The target is a bacterial papain-family cysteine protease.

Target sequence: MAQHLNQMKGCLASGYPFIIGFAVYESFESKKVAETGHAPMPAHAEKMLGGHCVLVVGYDDAHQRFILRNSWGVAWGMEGYFTLPYGYLMDPNLSSDFWTIRLVAA

Starting nanobody sequence, numbered sequentially rather than by an antibody scheme: QVQLQESGGGLVQPGGSLRLSCAASGFIEDIIAMRWYRQAPGEEREFVAFIFIAVGITNYADSVKGRFTISRDNGKNTLYLQMNSLKPEDTAVYFCVAQSLDSPNSWGQGTQVTVSS

All structures and outcomes described here were predicted by a computational model, and none was measured.

## Candidate 1: A54K

The CDR2 substitution A54K underperformed the starting design, the initial reference, by a wide margin in silico. Binder A54 had rested against target D60. Although lysine can pair with aspartate, the model could no longer place the nanobody reliably. The long side chain may have lacked room, and alanine was retained.

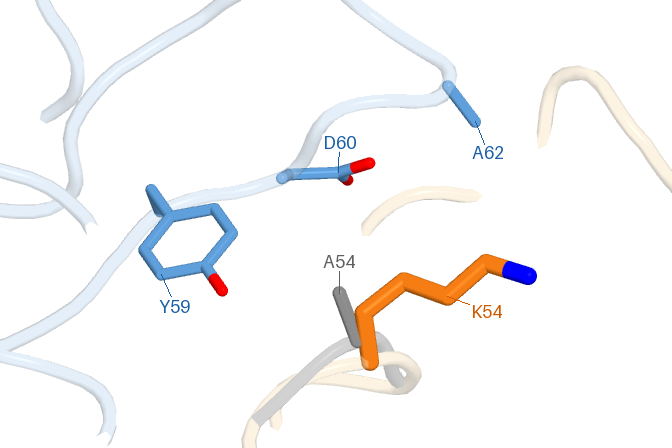
Binder A54K near target Y59, D60 and A62, with the old side chain in gray, the new one in orange and target residues in blue. Only one of the repeated predictions is pictured each time, with dashes for its possible hydrogen bonds; some don't hold up in repeat predictions, and the text doesn't count them.

## Candidate 2: Q99R

Q99R, in CDR3, was computed to be highly unfavorable and was discarded. Binder Q99 had hydrogen-bonded to target H38 and the backbone of target T36, while lying against H38 and M78. Arginine gave no dependable complex to inspect. Being longer, charged and unable to accept hydrogen bonds, its side chain probably could not reproduce the arrangement of the amide.

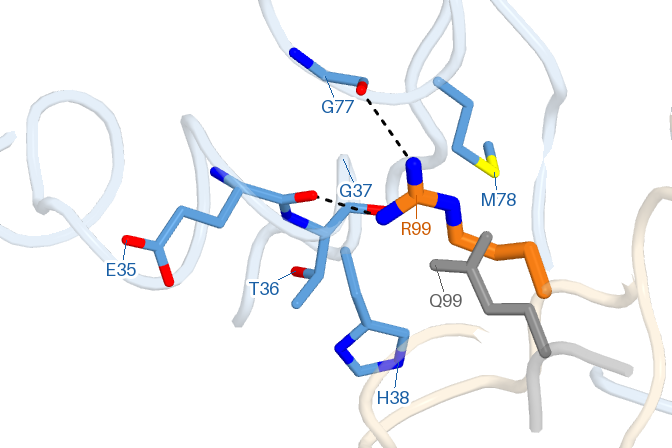
Binder Q99R among target residues including T36, H38 and M78.

## Candidate 3: D30N+F52S

With D30N+F52S, the modelled interface deteriorated sharply, and neither substitution was kept. In CDR1, binder D30 had hydrogen-bonded through its backbone to target H63. In CDR2, F52 had covered a hydrophobic patch formed by target I67, M78 and Y81. The new binding mode was too uncertain to interpret. Serine's inability to cover that patch was a plausible cause, but neither substitution was tested alone.

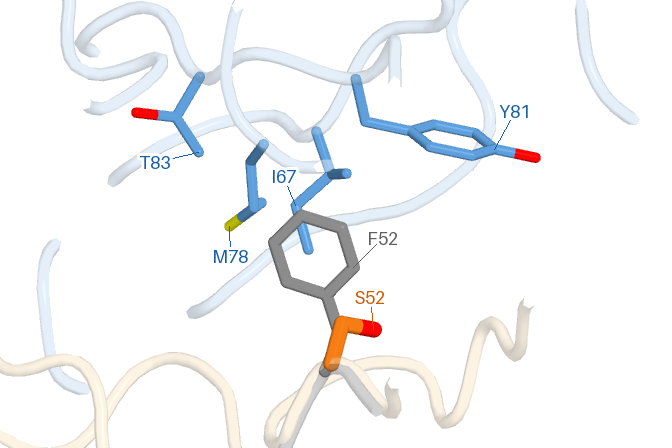
Binder F52S opposite target I67, M78, Y81 and T83.

## Candidate 4: F52W

F52W also fell far below the reference in silico, so the starting design stayed in place. Tryptophan preserved the aromatic character of the phenylalanine that had met target I67, M78 and Y81, yet no trustworthy complex emerged. Hydrophobicity alone was apparently insufficient here, perhaps because the double ring was too large for the space.

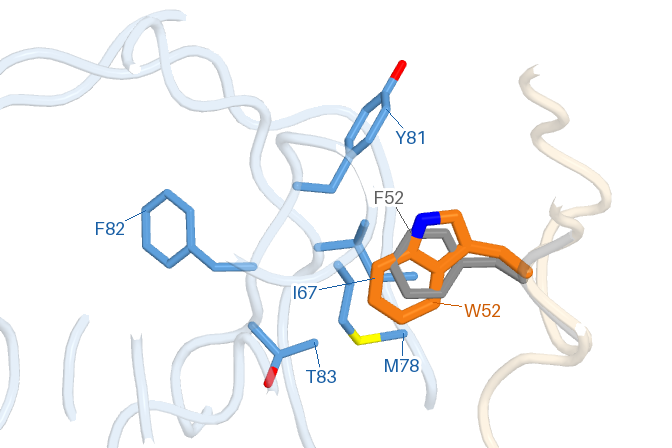
Binder F52W beside target I67, M78, Y81, F82 and T83.

## Candidate 5: D30L+I32V

The CDR1 pair D30L+I32V was computed to be unfavorable and was set aside. Binder L30 kept the hydrogen bond to target H63, which ran through the backbone and needed no particular side chain. Binder I32 had leaned on target H38, whereas the shorter V32 met target H63 and M78. Either this shift or the loss of the negative charge could have been responsible.

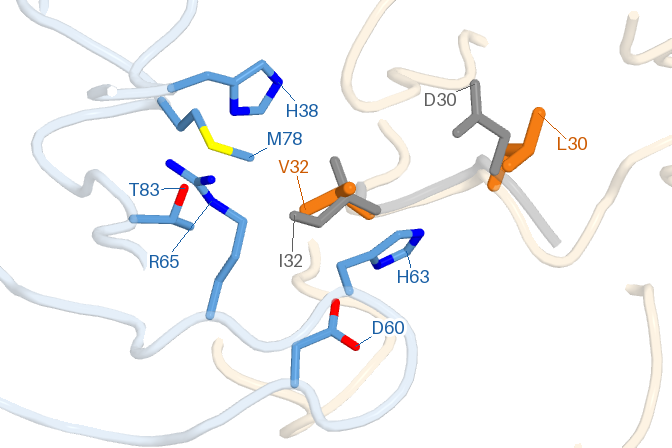
Binder D30L+I32V with nearby target residues including H38, H63, R65 and M78.

## Candidate 6: F52I

F52I greatly outperformed the starting design in silico and became the reference. Binder I52 reached the same target residues as phenylalanine had: I67, M78 and Y81. Around it, binder A33 gained contact with target M78 and binder V55 with target G58, while the backbone of binder S100 lost its hydrogen bond to target H38.

A compact, branched side chain may have covered the patch while letting neighboring residues settle closer. That reading fitted the other variants, with tryptophan probably too bulky and serine possibly too small and polar.

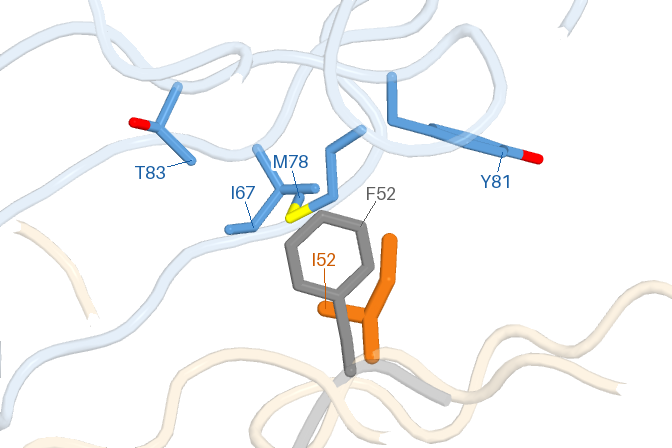
Binder F52I facing target I67, M78, Y81 and T83.

## Candidate 7: A33W

The modelled interface deteriorated severely with A33W in CDR1, which was rejected. Tryptophan still touched target M78, as alanine had, but binder I52 and Q99 both lost contact with that methionine. Q99 also gave up its hydrogen bond to the target T36 backbone. The large ring seemed to keep its own contact by crowding out its neighbors.

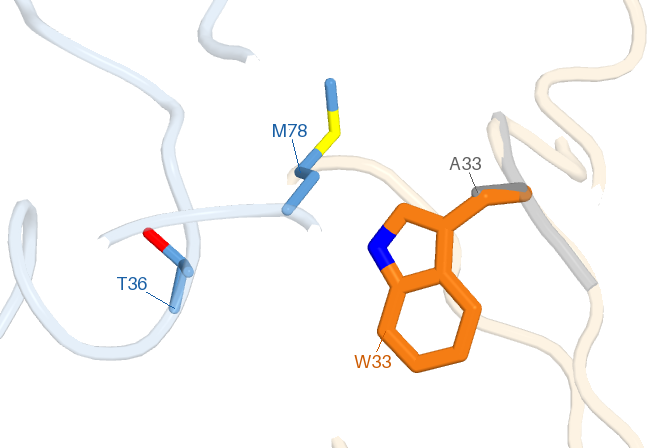
Binder A33W next to target T36 and M78.

## Candidate 8: S103G

S103G, in CDR3, was computed to be essentially neutral and was not carried forward. Neither serine nor glycine made a persistent contact with the target, so there was no evident interaction to lose. Any added loop flexibility had little apparent effect.

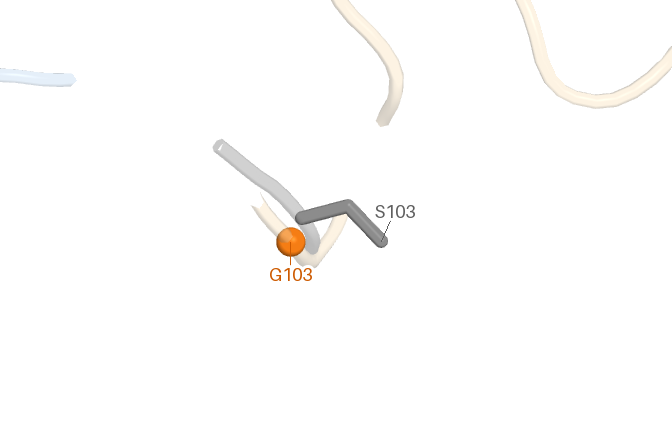
Binder S103G, with no target residue close enough to be drawn.

## Candidate 9: I32S

I32S performed about level with the reference in silico and did not replace it. In that reference, binder I32 lay against target H38, H63 and M78. Serine exchanged these contacts for a hydrogen bond to H38, while binder Q99 lost its own bond to the same histidine. The gain and the losses may have roughly cancelled.

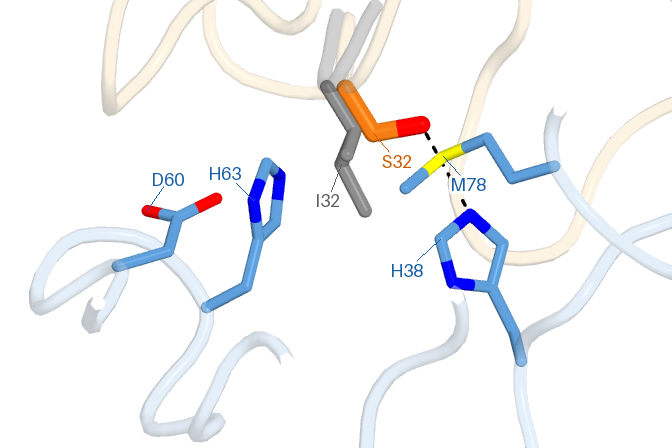
Binder I32S near target H38, D60, H63 and M78.

## Candidate 10: F50M

The CDR2 substitution F50M left the modelled interface neither better nor worse to any clear degree, and phenylalanine stayed. Binder F50 had touched target M78 and E79, whereas methionine reached only E79. Meanwhile, binder N59 came against target E79 and hydrogen-bonded to its backbone, which possibly compensated for the missing ring.

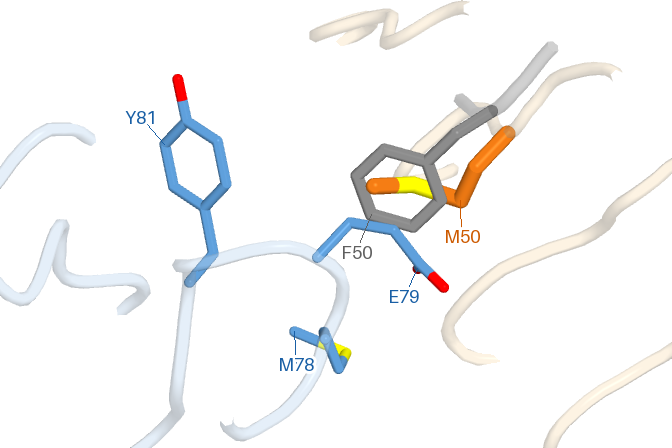
Binder F50M alongside target M78, E79 and Y81.

## Candidate 11: I52F+S100G

I52F+S100G underperformed in silico and was dropped. The restored phenylalanine still met target I67, M78 and Y81, but binder A33 lost target M78. In CDR3, S100 had only grazed target H38, whereas G100 formed a backbone hydrogen bond to it. Binder N59 also bonded to the target E79 backbone.

The added hydrogen bonds were thus no guarantee of a better interface. Given the result of F52I alone, the return of phenylalanine was the likelier cause of the decline.

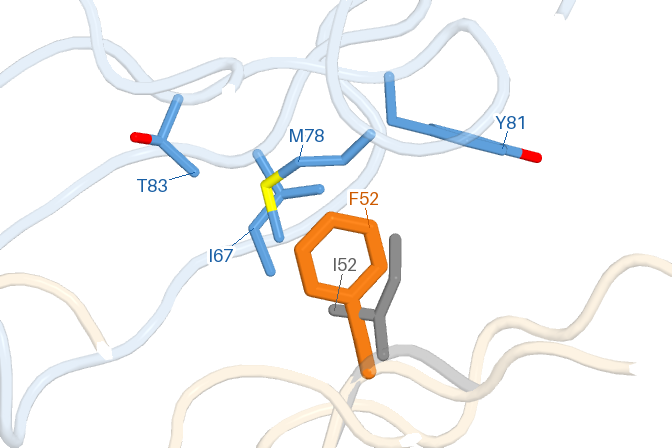
Binder I52F against target I67, M78, Y81 and T83.

## Candidate 12: Q99N

With Q99N, the modelled interface improved, giving a new reference that carried F52I+Q99N. Asparagine kept the hydrogen bonds to target H38 and the T36 backbone, and it packed against H38 as well as target M78. Elsewhere, binder Y37 hydrogen-bonded to target E79, binder N105 bonded to the target E35 backbone, and binder F50 reached target Y81. The backbone bond from binder D30 to target H63 was lost.

Asparagine offers the same amide as glutamine on a side chain one carbon shorter. It may have drawn the surfaces together, which the long arginine would have been poorly suited to do.

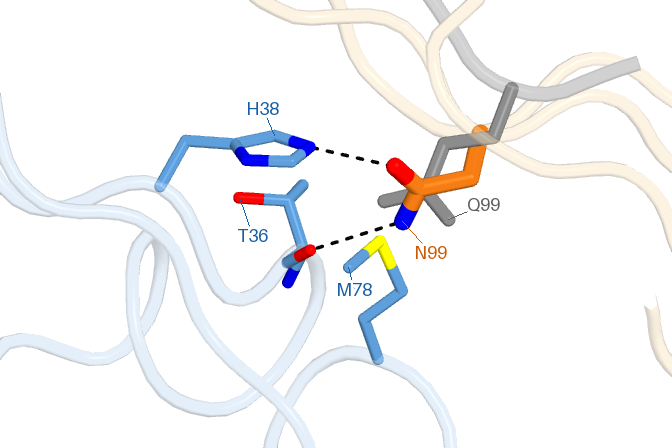
Binder Q99N beside target T36, H38 and M78.

## Candidate 13: F50G

F50G was computed to be about neutral, leaving the reference unchanged. Glycine held none of the ring's contacts with target M78, E79 and Y81. Binder A33 and I52 also lost target M78, and binder Y37 lost its bond to target E79, against which binder N59 now packed. The contacts did not explain why these losses cost so little, although methionine had also been tolerated here.

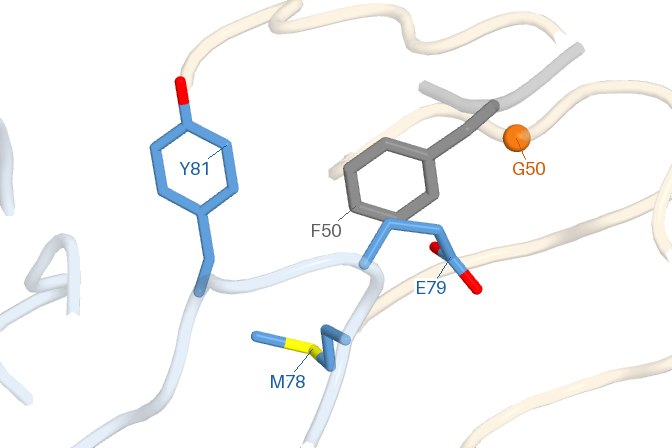
Binder F50G opposite target M78, E79 and Y81.

## Candidate 14: N99G

N99G underperformed the reference in silico, and asparagine was retained. Without a side chain, the position lost its hydrogen bonds to target T36 and H38 and its packing against H38 and M78. The bonds from binder Y37 and N105 disappeared too, although binder D30 regained target H63. This supported the inference that the amide helped anchor CDR3.

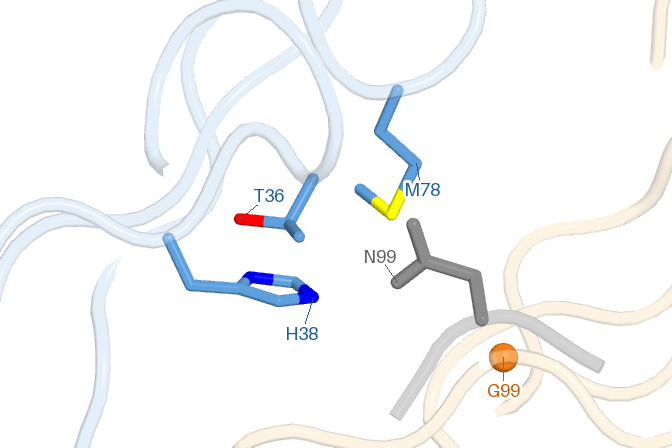
Binder N99G near target T36, H38 and M78.

## Candidate 15: I32F+R35K

The CDR1 combination I32F+R35K was computed to be unfavorable and was not adopted. Binder F32 kept isoleucine's contacts with target H38, H63 and M78 and added D60, I67 and T83. Binder K35 preserved arginine's packing and salt bridge with target E79.

However, binder F50, V55 and N99 lost their packing against target M78, G58 and H38, respectively. The larger ring may have displaced these residues, but its effect could not be separated from that of lysine.

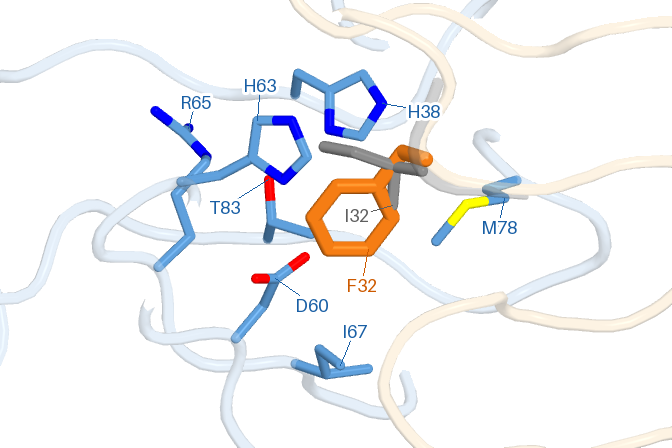
Binder I32F amid target H38, D60, H63, R65, I67, M78 and T83.

## Candidate 16: A33S+R35Y

The CDR1 combination A33S+R35Y outperformed the reference in silico and took its place. Binder A33 had packed against target M78, which serine only brushed. Binder R35 had formed a salt bridge with target E79, whereas tyrosine made only glancing contact with target G77, M78 and E79. Binder N59 gained a hydrogen bond to E79, while binder Y37 and N105 lost theirs to target E79 and E35.

These contacts did not readily explain the gain. Removing arginine may have freed E79 to pair with N59, but neither substitution could be credited individually.

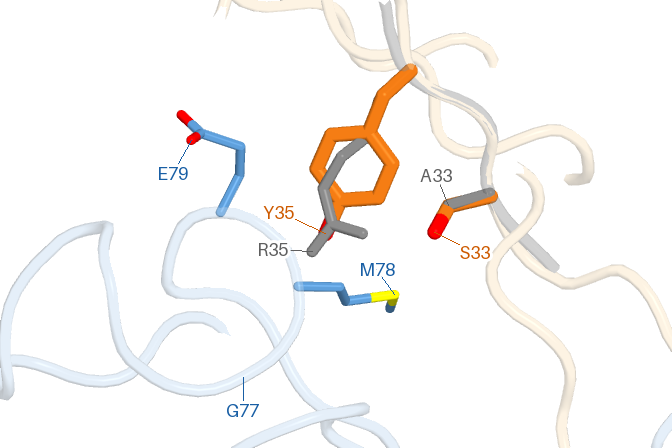
Binder A33S+R35Y next to target G77, M78 and E79.

## The resulting design

The best design carried A33S+R35Y+F52I+Q99N. It far outperformed the starting nanobody in silico, and its interface was predicted with confidence.

Final sequence: QVQLQESGGGLVQPGGSLRLSCAASGFIEDIISMYWYRQAPGEEREFVAFIIIAVGITNYADSVKGRFTISRDNGKNTLYLQMNSLKPEDTAVYFCVANSLDSPNSWGQGTQVTVSS

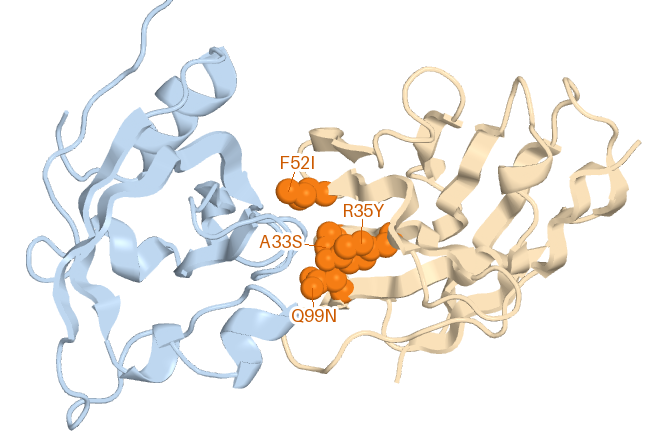
The whole final complex, with the target in pale blue, the binder in pale orange and side chains that differ from the start as orange spheres.

## What the predictions favored

The clearest preferences lay at binder positions 52 and 99. At 52, the predictions favored a medium-sized, branched hydrophobe, isoleucine, against target I67 and Y81. At 99, they favored a short amide, asparagine, which hydrogen-bonded to target H38 and the T36 backbone while lying against H38 and M78.

Nonpolar side chains supplied much of the remaining interface. Binder I32 and L101 met target H38 and H63, binder V55 met target I67, binder I57 met target V57 and Y81, and binder F47 and F50 met target E79. Hydrogen bonds linked the binder E29 backbone to target H63 and binder N59 to target E79. Of these positions, only 32 and 50 were varied, and both tolerated a smaller residue. Serine at 33 and tyrosine at 35 were favored as a pair, so the salt bridge to target E79 appeared dispensable.

The predictions argued most strongly against added bulk or length in the binder: tryptophan at 33 or 52, lysine at 54 and arginine at 99. Glycine at 99 was also disfavored, as was serine at 52 in combination with D30N. Overall, they favored compact side chains that covered the target's hydrophobic patch and satisfied its nearby polar groups while leaving their neighbors room to do the same.